# Mutating a minibinder against RNA 2',3'-cyclic phosphodiesterase

The target is RNA 2',3'-cyclic phosphodiesterase from the Terrabacteria group.

Target sequence: MRVFVAVALAPALREAIGGVRSRLNSAGSALRWVPPDNLHFTLKFLGEIAEARVAGIADAAREVAGRTGRFEITLAGLGAFPSPRRPQVVWVGVGDGADRLVALAGDLDTALYRLKFPREHRPFQPHLTVARVRRAGPVPDLSGPLDGLAGLVLGSQPVDALLVMESTLNPAGATYRPVDTVRLREVA

Starting binder: MELFDEEDKSPASQTARKVYEKRRAKATTLEEKKAALEEALDAVPGNPQIEEAFGYKAERLEEEQ

Folding the sequences together gives this model.
């Protein structure tokens, strides 16, 4: 089964993501939007693993979460990869709290490495993927709609839980199913 | 902004490359080639380096047509 560990987008911020869709309305037919329930920040992708190993992954996530105080992140900045002029992916960044997400992802990587899961070789960069450009039809130029939005603040949310997620590829795209949820430590 | 280095052993890079190459081998049209990229991106959710690298690959496919 294909497994990753993530932080979900808080339901309270789903309306703010709706605002992103409105700002990009001129390109709306060219974009495939991530369903609201699938919006997340991936912290560690584990790849194809045996089901018997999932409990160990959940235990490692629980150990890291148990020693990590809850914190807040601010969703800030809109961008596109590779560029707004010829995009493939539209994303939202993280402002305040980004260093805490980087640290949390690093702690997970270390805990899972002790269980013989390979390291990530690339630096962790927090971001929220919100849309992809559809494979059919022309690639939209988003440079106009995205102009000046690198600093746009969309809101803040708590980071209070980790999800251990199963990903399944279907003809219509990926389906995500949480197989465990672990809570970060309460802050007094 | 290369696709993936074969020496990159991370699970994300290995998964994306394997999914892409399998589908890409059967692709002949621009849309089919882009479908291989889309499937690889769907296989590795929310990885910025993979999303950026595949974005450059998609751009190059557009330019080659």
């Amino acid at each position: 089964m294909r497994v990753f560990v993530a932080v979900a987008l808080a339901p309270a911020l789903r309306e703010a993501i709706g605002g992103v869709r409105s700002r990009l309305n001129s390109a709306g037919s060219a974009l495939r939007w991530v369903p609201p329930d699938n919006l997340h920040f991936t912290l560690k992708f584990l790849g194809e693993i045996a089901e018997a190993r999932v409990a160990g992954i959940a235990d490692a996530a629980r150990e890291v979460a148990g020693r990590t105080g809850r914190f807040e992140i601010t969703l800030a900045g809109l961008g596109a990869f590779p560029s707004p002029r010829r995009p493939q992916v539209v994303w939202v960044g993280v402002g305040d709290g980004a260093d805490r997400l980087v640290a949390l992802a690093g702690d997970l990587d270390t805990a899972l490495y002790r269980l013989k899961f390979p390291r990530e070789h690339r630096p962790f960069q927090p971001h929220l993927t919100v849309a992809r450009v559809r494979r059919a039809g022309p690639v939209p130029d988003l440079s106009g709609p995205l102009d000046g939005l690198a600093g746009l603040v969309l809101g803040s949310q708590p980071v209070d839980a980790l999800l251990v997620m199963e990903s399944t590829l279907n003809p219509a795209g990926a389906t995500y199913r949480p197989v465990d949820t672990v809570r970060l430590r309460e802050v007094a | 902004m290369e696709l993936f280095d074969e020496e990159d052993k991370s699970p994300a890079s290995q998964t994306a490359r394997k999914v892409y190459e399998k589908r890409r081998a059967k692709a002949t049209t621009l849309e089919e080639k882009k479908a291989a990229l889309e499937e690889a991106l769907d296989a590795v959710p929310g990885n910025p380096q993979i999303e950026e690298a595949f974005g450059y690959k998609a751009e190059r496919l557009e330019e080659e047509q």

All structures and binding outcomes here are computed predictions, not measurements.

## The binder's first two helices

Q: What does P11W+V19E+E62L do? In helix 1, P11 rests on the target's F45, L46 and P118, and V19 grazes its R2. In helix 3, E62 touches target V139.

A: Predicted binding is reduced. W11 leaves F45 and hydrogen-bonds to the target's L46 backbone, E19 forms a salt bridge with R2, and L62 shifts to target R86. The new polar contacts may not repay the lost packing, but no mutation can be singled out.

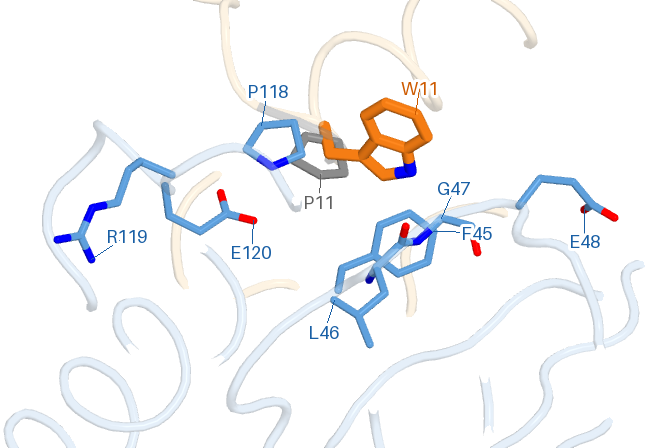
P11W near target F45, L46 and P118, with the old side chain gray, the new one orange and target residues blue. Each close-up shows one of several predicted models, with close polar atoms joined by dashes; some don't hold up in repeat predictions, and the text doesn't count them.

Q: How does A12K+E31Y+K34V fare? A12 lies against target F45. In helix 2, E31 touches target A136, and K34 leans on target R135 and hydrogen-bonds to its backbone.

A: This step is predicted to be severely damaging, and the binder finds no reliable placement. Lysine may crowd F45, and valine cannot make K34's side-chain hydrogen bond, though both explanations are conjecture.

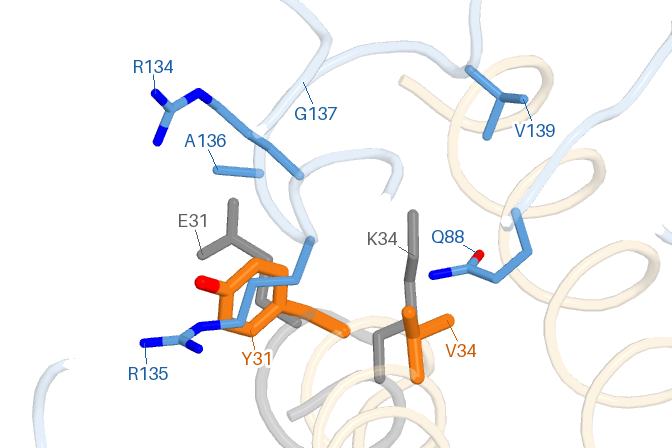
K34V and E31Y, overlaid on the earlier pose, near target R134, R135 and A136.

## The binder's loop at P45 and the helices around it

Q: What about P45M+N47L+E52V? In the loop after helix 2, P45 nestles among the target's F4, F45 and Y176, with a backbone hydrogen bond to its T42. N47 brushes target H127, and E52 in helix 3 meets target F81.

A: Predicted binding is greatly reduced, with no trustworthy model of the complex. Proline both stiffens the loop and fits an aromatic pocket, so its loss is a plausible cause, but all three positions remain suspects.

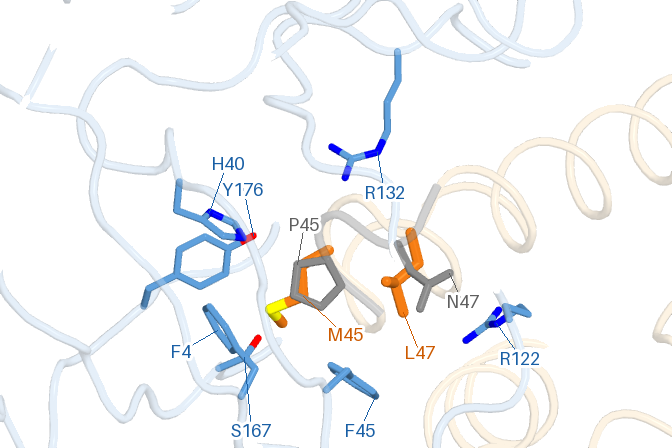
P45M and N47L near target F4, H40, F45 and Y176.

Q: Does V44N matter, given that this loop valine sits against target F45?

A: It is predicted to be tolerated. N44 still touches F45, suggesting that a polar side chain of similar size can do the job. The starting design remains the incumbent, the best design so far.

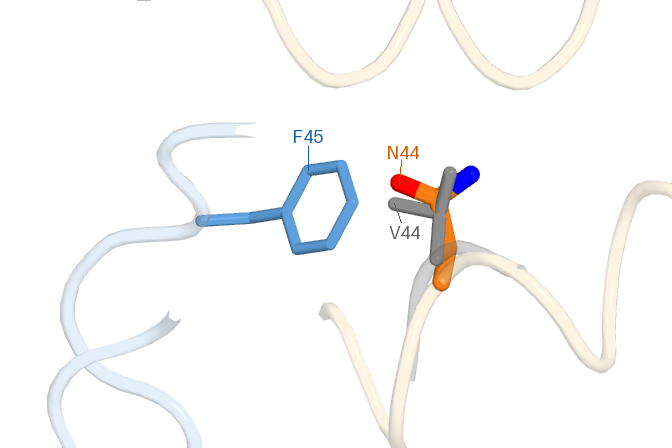
V44N beside target F45.

Q: What follows from P11N+Y56V+E59K? P11 contacts the target's F45, L46 and P118, while in helix 3, Y56 covers target P82 and E59 meets target R86.

A: The combination is predicted to be damaging. Like tryptophan, N11 leaves F45 and bonds to the L46 backbone. V56 has no lasting target contact, and K59 only skims R86. Lost packing or a positive charge near arginine could each contribute.

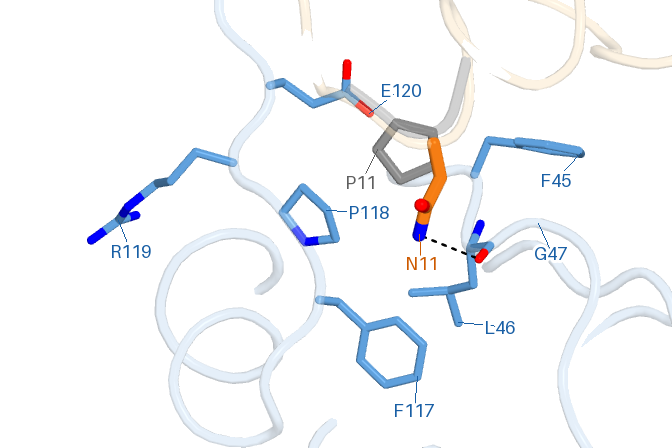
P11N near target F45, L46 and P118.

Q: What does N47L do alone, replacing the asparagine that brushes target H127?

A: Predicted binding is essentially unchanged, so the incumbent stays. L47 settles against the target's T42 and F45, but hydrogen bonds to the backbone of target P123 and from the backbone of binder L41 disappear, perhaps offsetting that packing. The earlier P45M+N47L+E52V result now points toward the other two mutations.

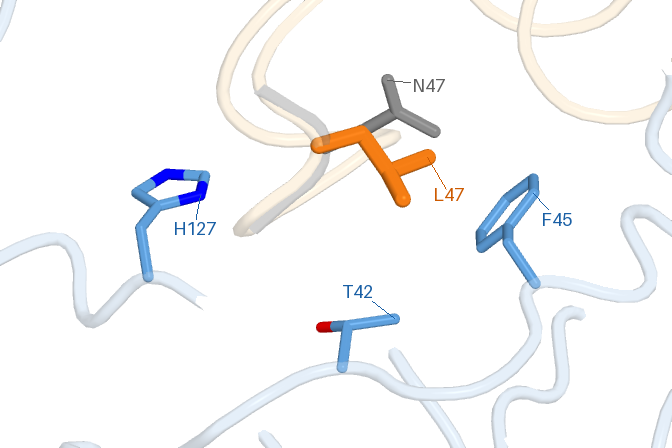
N47L with target T42, F45 and H127.

Q: And A43V? This helix 2 alanine lies just within reach of the target's R2, F45 and L169.

A: Valine is predicted to be tolerated, but is not kept. It presses more closely on R2 and L169, while binder E51 loses its salt bridge to target R132. The site seems to have room for valine without rewarding it.

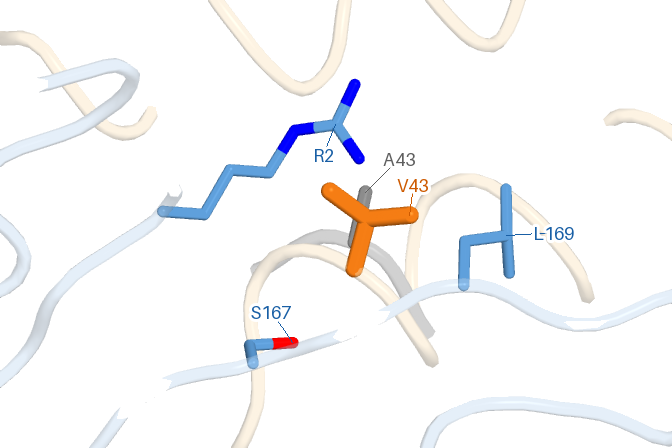
A43V near target R2, S167 and L169.

Q: How does N47L+K57Q+A58V compare? N47 is still grazing target H127. In helix 3, K57 has no persistent partner on the target, and A58 touches target Q88.

A: Predicted binding is improved, and all three mutations enter the incumbent. L47 again meets the target's T42 and F45, V58 stays on Q88, and Q57 makes no lasting contact. Since N47L alone was neutral, the gain probably needs at least one of the others. Valine may cover Q88 better, or removing a positive charge may suit this arginine-rich surface.

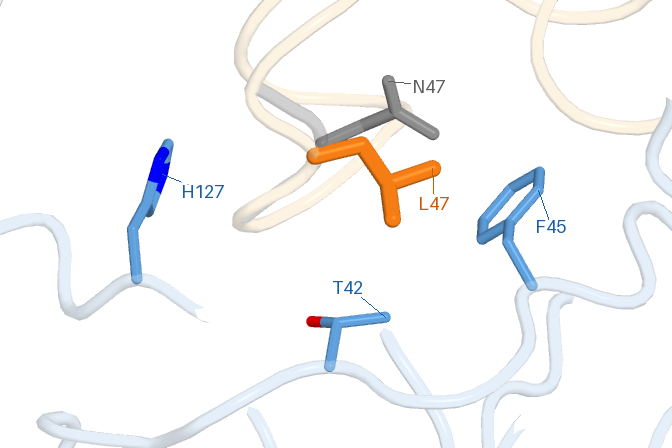
N47L, the loop mutation of this step, beside target T42, F45 and H127.

## Helix 2 and the target's arginines

Q: What happens with E38Y+E39D+A43G? In the incumbent, E38 forms salt bridges with the target's R132 and R135, E39 touches its L169, and A43 lightly contacts its R2, F45 and L169.

A: This set is predicted to be damaging. Y38 hydrogen-bonds to target Q88 and lies along R135, but gives up the salt bridges. D39 swaps L169 for a salt bridge to R135, and G43 remains marginal. Losing the charge at 38 may hurt, as may glycine's tendency to loosen a helix.

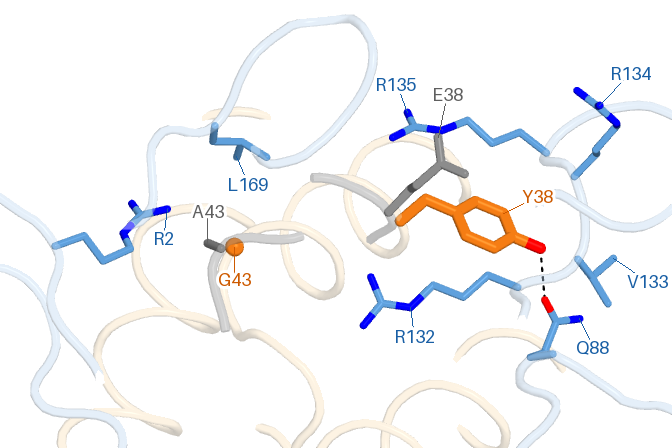
E38Y and A43G near target R2, Q88, R132, R135 and L169.

Q: What is the effect of A35K, where the alanine sits against target R135?

A: Predicted binding is reduced. K35 still touches R135 but brings a positive charge close to it, so repulsion is the likely cause. Binder K34 also loses its packing on that arginine.

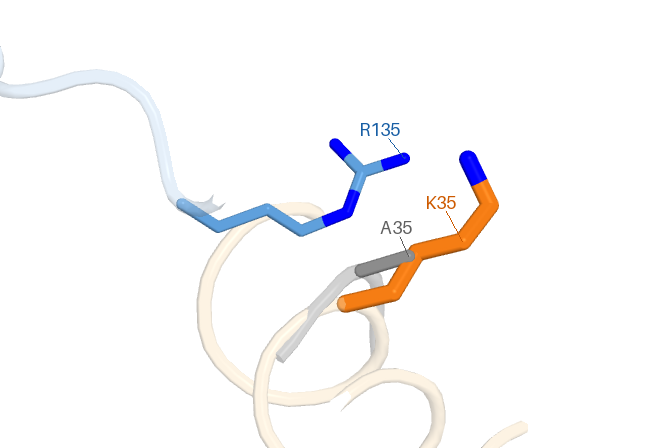
A35K beside target R135.

## Helix 3 and the loop before it

Q: What does Q49Y do near the start of helix 3, where the glutamine rests on target R122?

A: It is predicted to be advantageous and joins the incumbent. Y49 spreads across the target's E120 and R122 and hydrogen-bonds to E120. A flat ring plausibly covers these long side chains better than glutamine does.

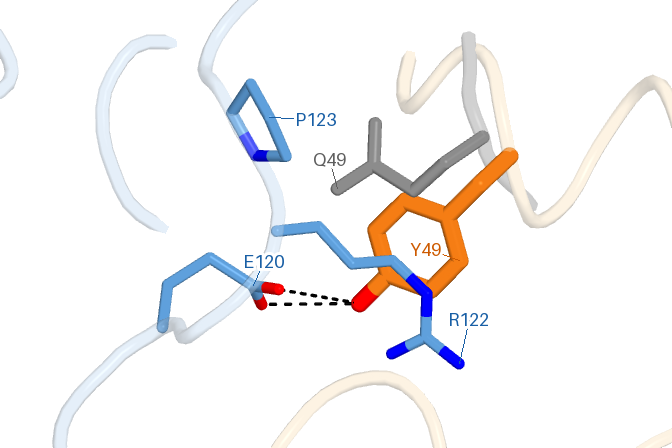
Q49Y with target E120, R122 and P123.

Q: What about P45Y? The proline is now surrounded by the target's F4, H40, F45 and Y176, and its backbone bonds to target T42.

A: Here predicted binding is sharply reduced, and no dependable bound arrangement emerges. This single mutation isolates position 45. Together with the methionine variant, it suggests that the pocket needs proline's compact shape, its backbone constraint, or both.

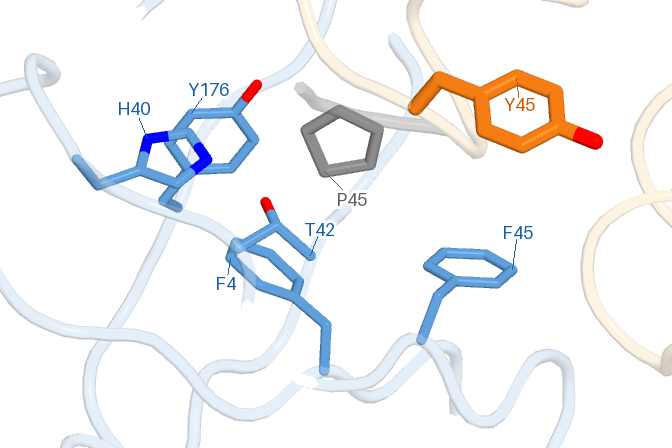
P45Y, overlaid on the earlier pose, among target F4, H40, T42, F45 and Y176.

Q: How does Y49F fare? The tyrosine covers the target's E120 and R122, and its hydroxyl bonds to E120.

A: Predicted binding is about the same, and the incumbent keeps tyrosine. F49 retains the packing without the hydrogen bond, so the ring probably supplies most of the benefit.

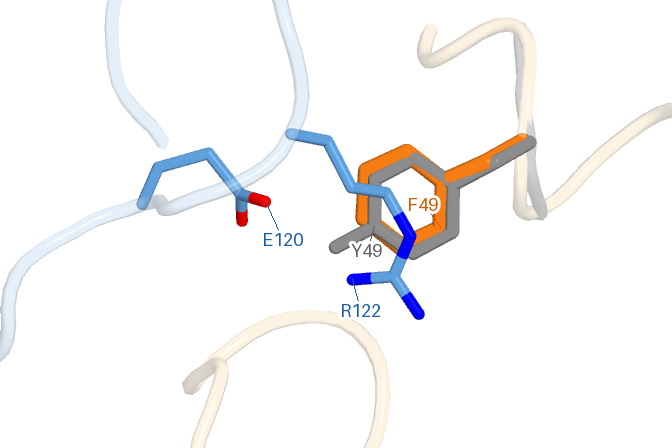
Y49F beside target E120 and R122.

Q: Does Y56L change anything at the tyrosine that lies on target P82?

A: Leucine is predicted to be tolerated, leaving the incumbent as it is. L56 still reaches P82, which the shorter valine did not. Nonpolar reach seems to matter more here than an aromatic ring.

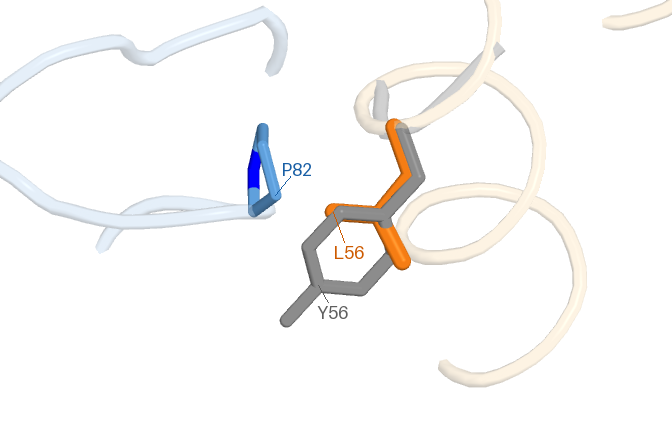
Y56L beside target P82.

## Helix 1 facing target R2 and L169

Q: What comes of V19I, where the valine makes only glancing contact with the target's R2 and L169?

A: The mutation is predicted to be advantageous and becomes part of the incumbent. I19 packs against L169, and the backbones of binder D42 and A43 gain hydrogen bonds to target Y176 and S167, respectively. The extra carbon may fill a small nonpolar gap and help seat helix 2.

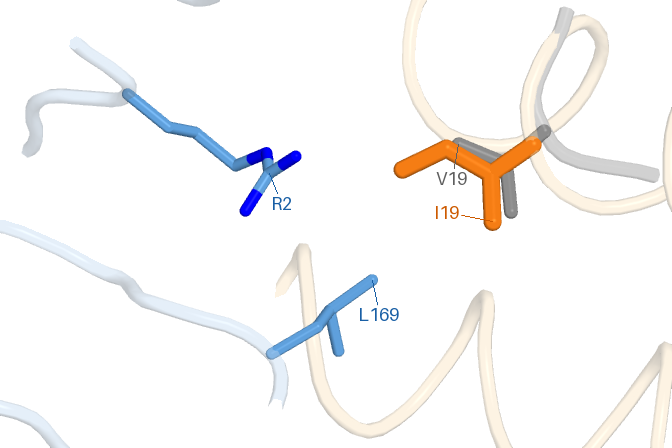
V19I near target R2 and L169.

## What this target wants

The best design carries V19I+N47L+Q49Y+K57Q+A58V. Its modeled interface is confident, and predicted binding is greatly improved over the start.

Final binder: MELFDEEDKSPASQTARKIYEKRRAKATTLEEKKAALEEALDAVPGLPYIEEAFGYQVERLEEEQ

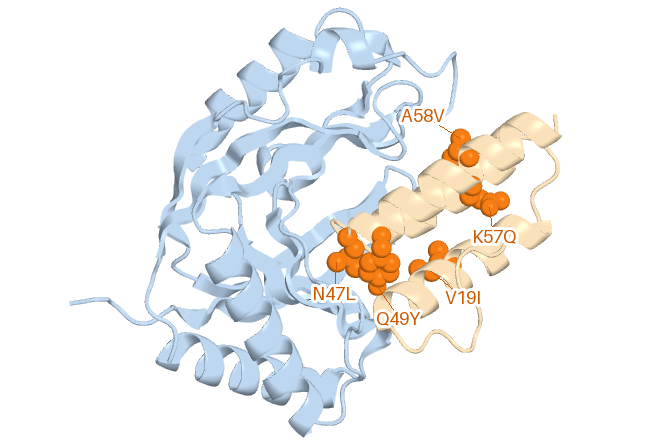
The final complex, with the target pale blue, the binder pale orange and side chains that differ from the start as orange spheres.

The predictions favor keeping binder P45 in the pocket formed by the target's F4, H40, F45 and Y176. They also favor an aromatic ring at binder position 49, over target E120 and R122, and isoleucine at 19, against target L169. L47, Q57 and V58 are supported as a group. Position 56 accepts tyrosine or leucine on target P82, while 43 takes alanine or valine and 44 takes valine or asparagine.

Acidic binder residues complement the target's arginines in the final model: D8 pairs with R122, E31, E38 and D42 with the cluster of R32, R132 and R135, and E59 with R86. None was mutated alone, so their individual worth is uncertain. The same caution applies to binder P11, A12 and K34, although every step that replaced one reduced predicted binding.

The predictions argue most directly against a bulky replacement for P45 and against lysine at 35, beside target R135. A new hydrogen bond or salt bridge is no guarantee of improvement either, since several appear in designs with reduced predicted binding.